A cysteine sits among small and greasy side chains on a helix of bacterial cyclic pyranopterin monophosphate synthase, with lysines and an aspartate nearby. That surface was the target for a 77-residue minibinder.

Target sequence: MSQFSHLTEKGELHMVDVSEKLDTERVAIAKAEVIFPEEIYPQIISQDIPKGDFLACAKVAGILAAKKTPELIPLCHPLPITKIDIEFKFIPEKFAIEVTGKVKTVAKTGVEMEALIATSIAALTIYDMCKSLHKGIKITDIRLIYKSGGKSGELILEEKV

Starting binder: GLYEQIEQILEMIIKFDPNADEEDAEYLIREGVKEVLKNNGIDDEEIEEELIKEAMKAFIEMMKENGNEDFTFKSLR

All structures and binding outcomes here were computed, not measured.

The binder's first helix lay over target Cys57, Val60, Ala61 and Leu64. Its second ran past target Lys67, Ile63 and Lys59 and reached the neighbouring strands. Each step altered the working design, meaning the best binder so far, and was judged against it.

## Step 1: Glu35 and Val36

Binder Glu35 went to Asp and Val36 to Met. The glutamate had rested against target Ala56 and Phe88 and formed a salt bridge with Lys59, while the valine only grazed Asp53 and Ala56. With both changes, the complex was predicted to be far less stable, and they were dropped. No reliable binding arrangement emerged. Aspartate may have been too short for Lys59, or methionine too long for its space.

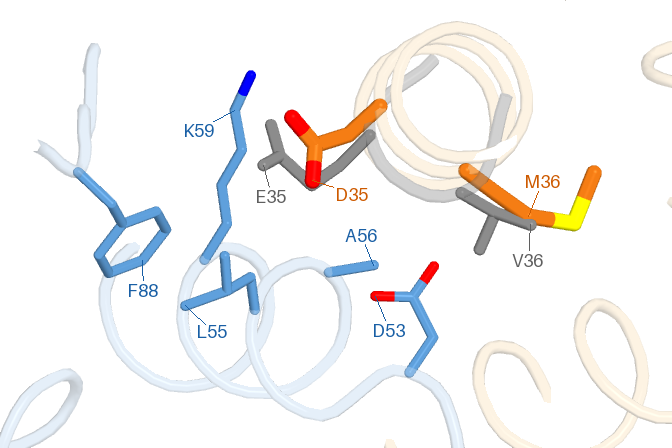
Binder Glu35 to Asp and Val36 to Met, with old side chains gray, new ones orange, and target residues including Asp53, Ala56 and Lys59 blue. Here and below, any dashes link polar atoms that lie close in one sampled model; a bond that most other predictions lack is treated as absent in the text.

## Step 2: Tyr27

Binder Tyr27, which lay against target Ile63 and hydrogen-bonded to the backbone of Ile84, went to Glu. Predicted affinity fell, and the tyrosine stayed. The glutamate paired with target Lys67 but gave up the old contacts. An exposed salt bridge was probably poor payment for a ring that both covered a hydrophobic side chain and reached the strand.

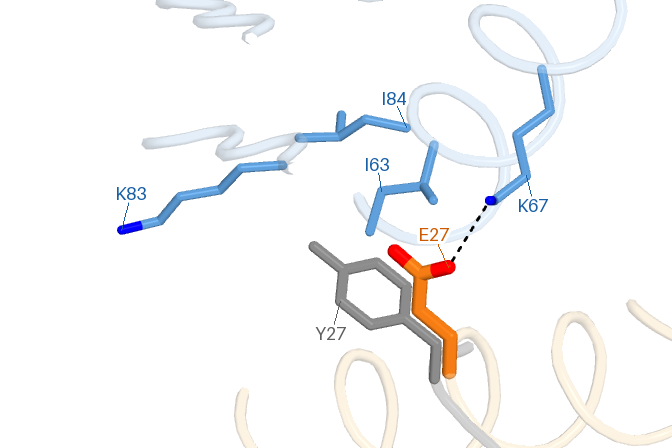
Binder Tyr27 to Glu, near target Ile63, Lys67 and Ile84.

## Step 3: Gln5

Binder Gln5, resting against target Asp53, went to Asp. The model suggested that the binder might well bind more avidly, and the change entered the working design. The new aspartate still touched Asp53, putting like charges close together. That would ordinarily cost something, so the contacts did not explain the gain.

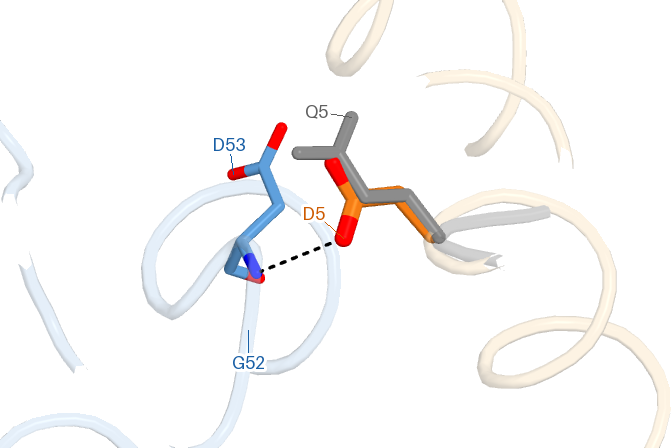
Binder Gln5 to Asp, beside target Gly52 and Asp53.

## Step 4: Asp17 and Asn40

Binder Asp17 went to Trp and Asn40 to His. They had only brushed target Lys68 and Asp53, respectively. The complex was expected to be less stable, and neither was kept. The tryptophan spread over target Leu64, Lys67 and Lys68, but binder Phe16 lost touch with Lys68, and the histidine found no lasting partner. The indole may simply have competed with its neighbour, though either change could have been responsible.

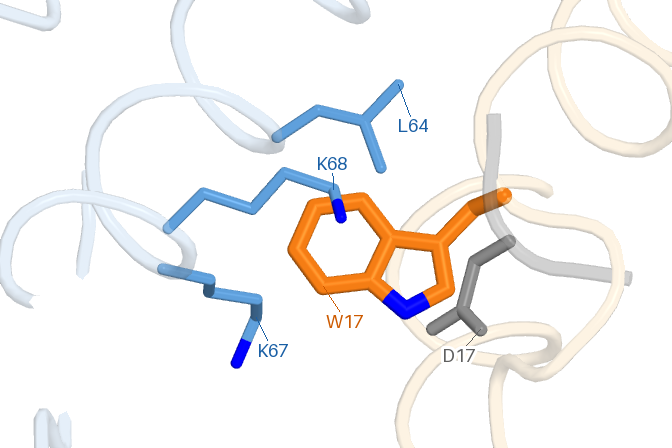
Binder Asp17 to Trp, with target Leu64, Lys67 and Lys68.

## Step 5: Tyr27 and Glu35

Binder Tyr27 went to Ala and Glu35 to Asp. The tyrosine had engaged target Ile63 and Ile84, and the glutamate Ala56, Lys59 and Phe88. Computed affinity fell sharply, so the pair was discarded. The model could not place this binder with confidence. Shortening both side chains plausibly loosened the second helix at separate points along its length.

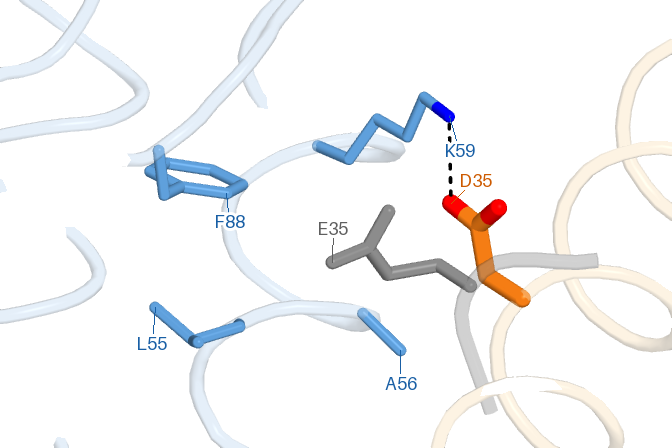
Binder Glu35 to Asp, with target Ala56, Lys59 and Phe88.

## Step 6: Glu35

Binder Glu35, the salt-bridge partner of target Lys59, went to Ala on its own. The binder was predicted to bind much less avidly, and the glutamate was retained. Alanine touched only target Ala56, leaving Lys59 and Phe88 behind, and binder Asn39 came away from target Gln47. Glutamate seemed to do double duty, its methylenes lying against the surface while its carboxylate met the lysine.

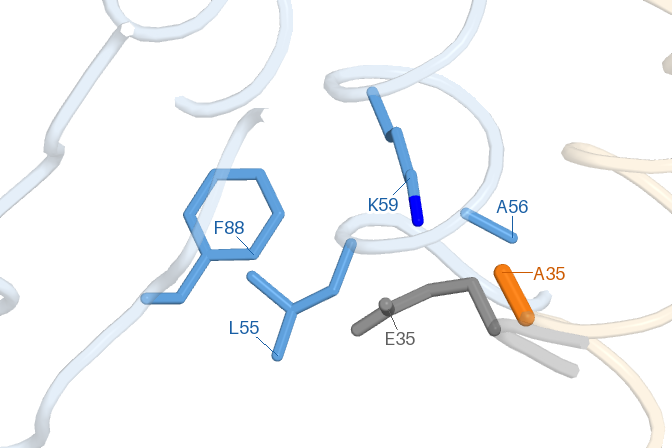
Binder Glu35 to Ala, facing target Ala56, Lys59 and Phe88.

## Step 7: Phe16 and Leu28

Binder Phe16 went to Met and Leu28 to Ala. Both had leaned on target Leu64, the phenylalanine also touching Lys68 and the leucine Ile63. The modelled complex became more stable, and both were carried forward. Methionine lay on target Ala61 and Leu64, alanine still touched Leu64, and binder Ile13 now reached it too, although binder Glu31 lost its salt bridge to target Lys59. Less bulk may have let the helices settle around Leu64, but the credit could not be divided.

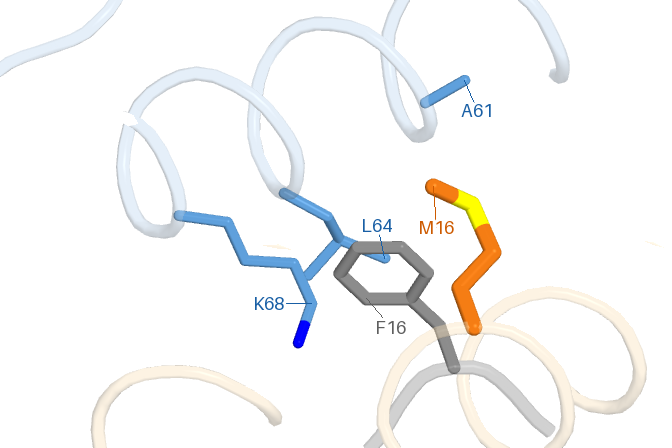
Binder Phe16 to Met, with target Ala61, Leu64 and Lys68.

## Step 8: Asp24 and Gly32

Binder Asp24, salt-bridged to target Lys67, went to Gly, and Gly32, which skimmed target Ala56 and Val60, went to Lys. Predicted affinity dropped steeply, and both were rejected. There was no trustworthy model of the complex. Glycine would remove a charge pair and weaken the helix, while lysine would push a long, charged chain toward a hydrophobic surface. Either might have sufficed.

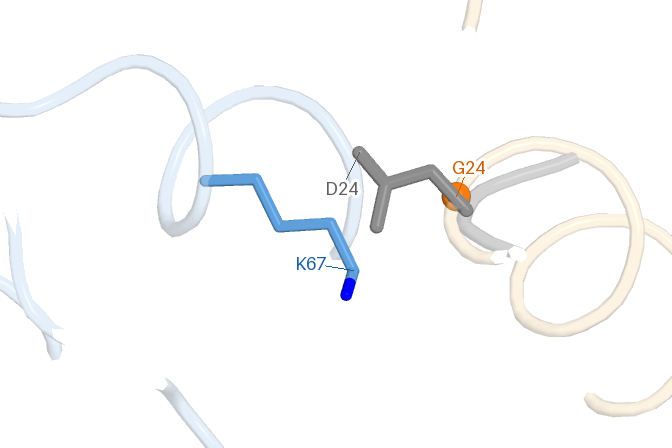
Binder Asp24 to Gly near target Lys67, with the variant laid onto the earlier design's pose.

## Step 9: Asn39

Binder Asn39, which touched target Gln47 and hydrogen-bonded to Asp53, went to Leu. By the calculation, the binder might well bind less avidly, so asparagine stayed. Leucine kept the contact with Gln47 but not with Asp53, and the return of binder Glu31's salt bridge to target Lys59 did not compensate. This polar edge probably suited an amide better than a hydrocarbon of similar size.

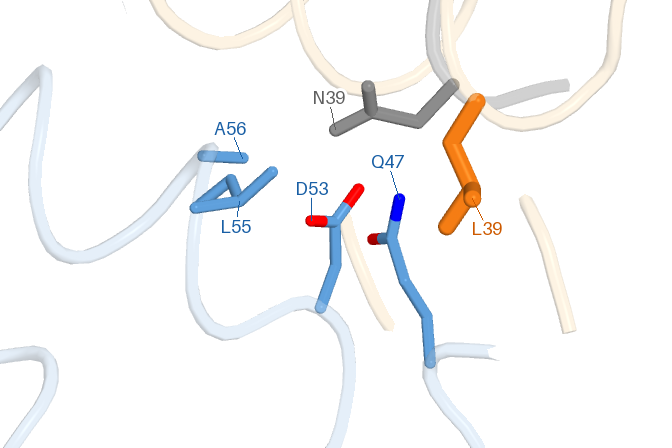
Binder Asn39 to Leu, with target Gln47, Asp53 and Leu55.

## Step 10: Met12 and Val36

Binder Met12 went to Leu and Val36 to Ile. The methionine had covered target Cys57, Val60 and Ala61, while the valine hardly reached Asp53 and Ala56. The complex was predicted to be more stable, and both joined the working design. Leucine held Cys57 and Ala61, isoleucine settled on Ala56, and binder Glu35 gained target Leu55. Meanwhile binder Asp17 lost a salt bridge to target Lys68, and binder Ala28 left target Leu64. A snugger fit around Ala56 may have helped, though neither change was tested alone.

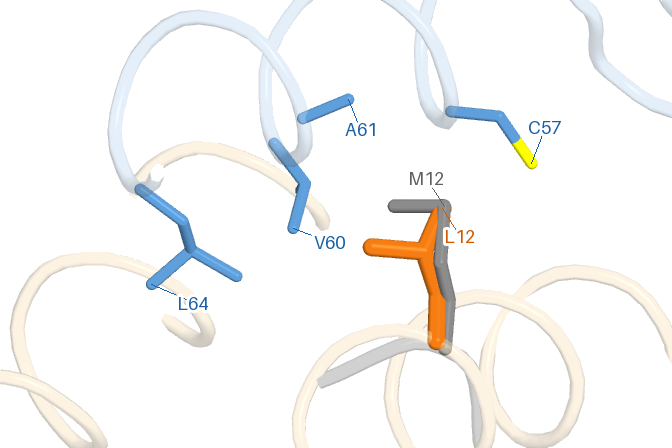
Binder Met12 to Leu, over target Cys57, Val60 and Ala61.

## Step 11: Tyr27 and Lys38

Binder Tyr27 went to Gly and Lys38 to Tyr. The former had engaged target Ile63 and Ile84, and the latter had paired with target Glu87. Modelled affinity fell, and the working design stood. Neither new residue kept a consistent contact. The second helix had lost links to the target's strands at both positions, which probably accounted for the decline.

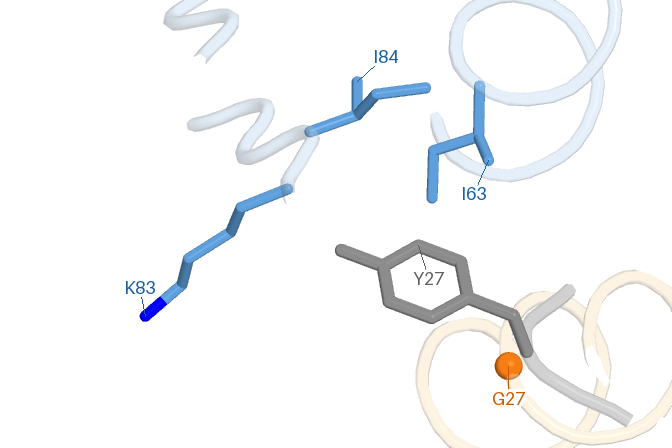
Binder Tyr27 to Gly, with target Ile63, Lys83 and Ile84.

## Step 12: Asp5 and Ile36

Binder Asp5, lying against target Asp53, went to Glu, and Ile36, on target Ala56, went to Gln. The binder was expected to bind far less avidly, and both were set aside. Glutamate remained near the negative charge of Asp53 without nestling against it. Glutamine touched Asp53 and Ala56, and binder Ile9 lost target Cys57. Longer polar side chains may have nudged the first helix out of place.

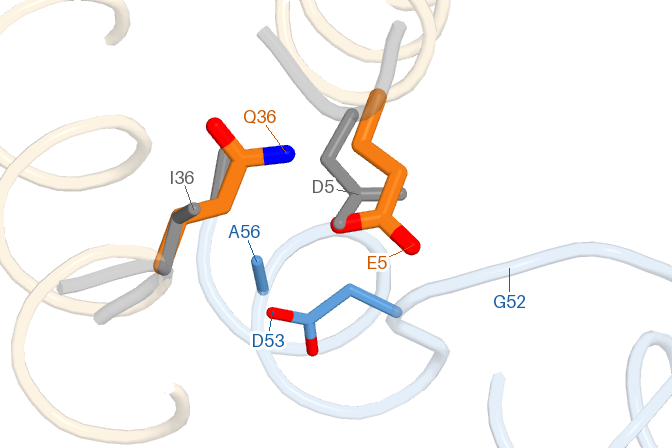
Binder Asp5 to Glu and Ile36 to Gln, around target Gly52, Asp53 and Ala56.

## Step 13: Gln8 and Tyr27

Binder Gln8 went to Met and Tyr27 to Gln. These had hydrogen-bonded to the target backbone at Lys51 and Ile84, respectively, while resting on Cys57 and Ile63. The computed complex was less stable, and neither was adopted. Methionine contacted target Gly52, Cys57 and Met129, the new glutamine bonded to Lys67, and binder Glu31 touched target Lys59. These gains apparently did not make up for the lost backbone bonds and the ring's cover of Ile63.

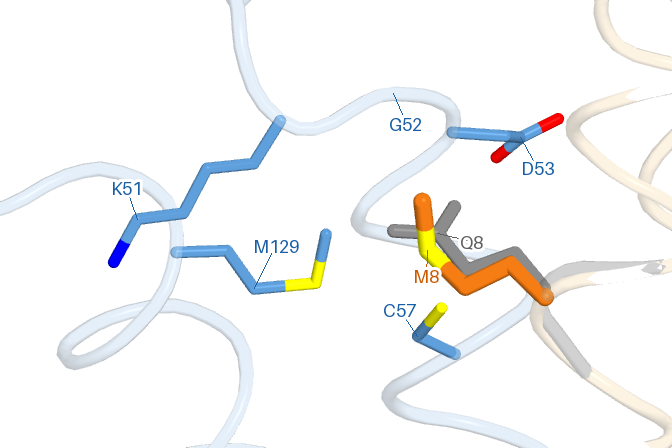
Binder Gln8 to Met, with target Lys51, Gly52, Cys57 and Met129.

## Step 14: Ile36

Binder Ile36, seated on target Ala56, went to Trp. Predicted affinity declined, and isoleucine was kept. The indole lay on target Asp53 instead, and binder Asn39 gained target Leu55. However, binder Asp5 lost target Asp53, and binder Ile9 lost target Cys57 and Val60. The large ring probably acted as a wedge, lifting the first helix.

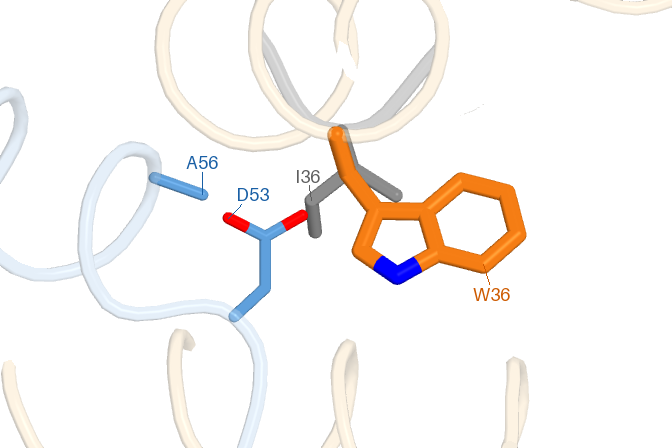
Binder Ile36 to Trp, beside target Asp53 and Ala56.

## Step 15: Tyr27 and Glu35

Binder Tyr27, on target Ile63 and Ile84, went to Leu, and Glu35, on target Leu55, Ala56, Lys59 and Phe88, went to Phe. The model had the binder binding much less avidly, and the pair was dropped. Leucine still touched Ile63 and phenylalanine kept all the glutamate's neighbours, but the Ile84 hydrogen bond and Lys59 salt bridge were gone. Binder Asn39 also left target Gln47, while binder Asp17 and Ala28 regained target Lys68 and Leu64. Hydrophobic contact evidently could not stand in for the polar groups, though their separate shares were unknown.

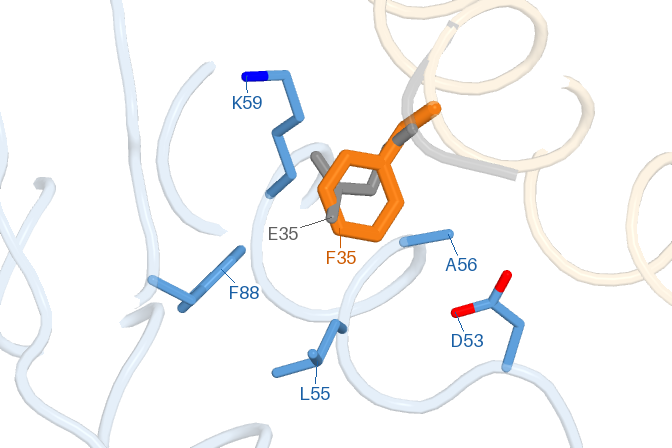
Binder Glu35 to Phe, with target Leu55, Ala56, Lys59 and Phe88.

## Step 16: Asp5 and Gly32

Binder Asp5, against target Asp53, went to Ser, and Gly32, just short of target Ala56 and Val60, went to Ala. The complex was predicted to be less stable, so nothing was carried forward. Both new residues made only glancing contact. Binder Gln8 gained a hydrogen bond to the backbone of target Asp53, but binder Leu12 lost target Ala61. Removing the like charge did not rescue this pair, and perhaps even a methyl at position 32 shifted the helices.

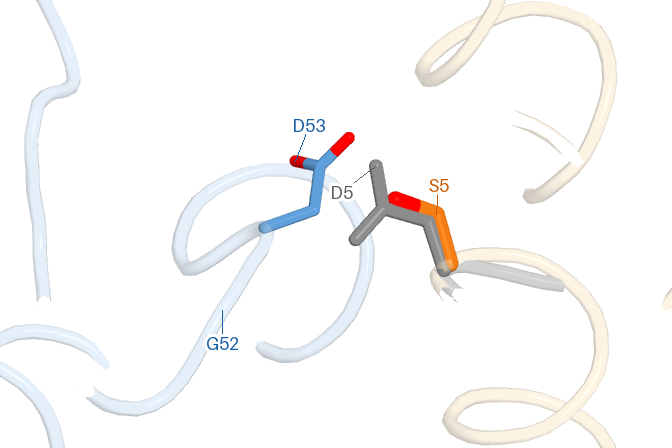
Binder Asp5 to Ser, beside target Gly52 and Asp53.

## Step 17: Asp5 and Ile9

Binder Asp5, next to target Asp53, went to Glu, and Ile9, spanning target Ala56, Cys57 and Val60, went to Leu. Computed affinity fell a long way, and both were rejected. Glutamate still touched Asp53, but leucine missed Cys57. Binder Leu12 also lost target Ala61, and binder Glu35 lost target Leu55. Isoleucine's branching may have fitted this surface better, although glutamate at position 5 had now appeared in two poor pairs.

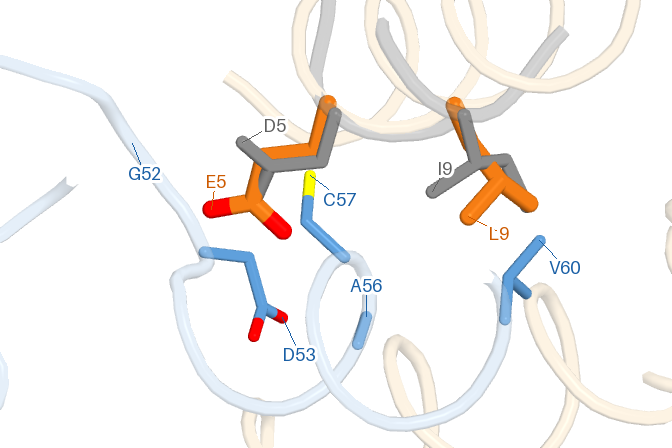
Binder Ile9 to Leu and Asp5 to Glu, with target Asp53, Ala56, Cys57 and Val60.

## Step 18: Ile13 and Glu35

Binder Ile13, lying on target Val60 and Leu64, went to Pro, and Glu35, paired with target Lys59, went to Lys. The binder was predicted to bind far less avidly, and neither was kept. The model found no convincing way to seat it. Proline would be expected to disrupt the first helix, and lysine to repel Lys59, so both were plausible causes.

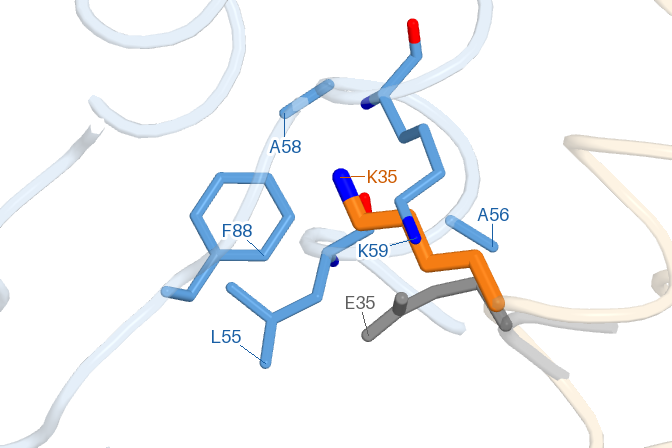
Binder Glu35 to Lys near target Leu55, Ala56, Lys59 and Phe88, with the variant laid onto the earlier design's pose.

The best design overall came from step 10 and carried Gln5 to Asp, Met12 to Leu, Phe16 to Met, Leu28 to Ala and Val36 to Ile. It was predicted to bind far better than the starting binder, with a confidently modelled interface.

Final binder: GLYEDIEQILELIIKMDPNADEEDAEYAIREGVKEILKNNGIDDEEIEEELIKEAMKAFIEMMKENGNEDFTFKSLR

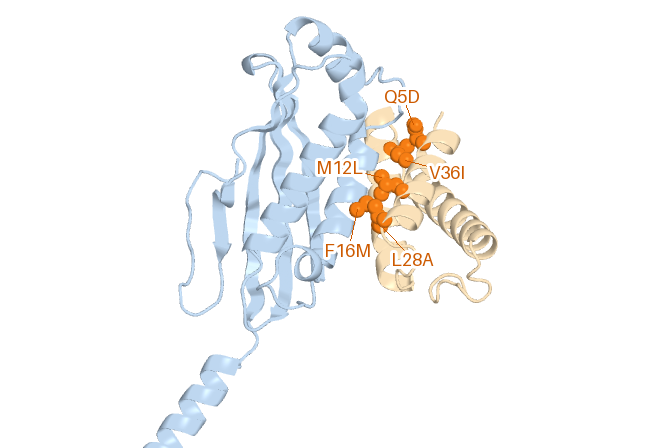
The final complex, with the target pale blue, the binder pale orange, and side chains that differ from the start as orange spheres.

The predictions favored medium-sized hydrophobic side chains over the target's Ala56, Cys57, Val60, Ala61 and Leu64, supplied by binder Ile9, Leu12, Ile13, Met16 and Ile36. Small residues at binder positions 28 and 32 accompanied them, though neither position was tested alone.

Around that patch, the predictions favored specific polar partners. The clearest was binder Glu35 against target Lys59, followed by binder Tyr27 reaching over target Ile63 to the Ile84 backbone, and binder Asn39 bonding to target Asp53. Paired changes gave weaker support to binder Gln8, Asp24 and Lys38, which met the target's Lys51 backbone, Lys67 and Glu87. Aspartate was preferred at binder position 5, for reasons the contacts did not reveal. The things to avoid, on these predictions, were replacing Glu35 or Tyr27, putting a large ring at position 36, and trading a well-placed hydrogen bond or salt bridge for hydrophobic contact alone.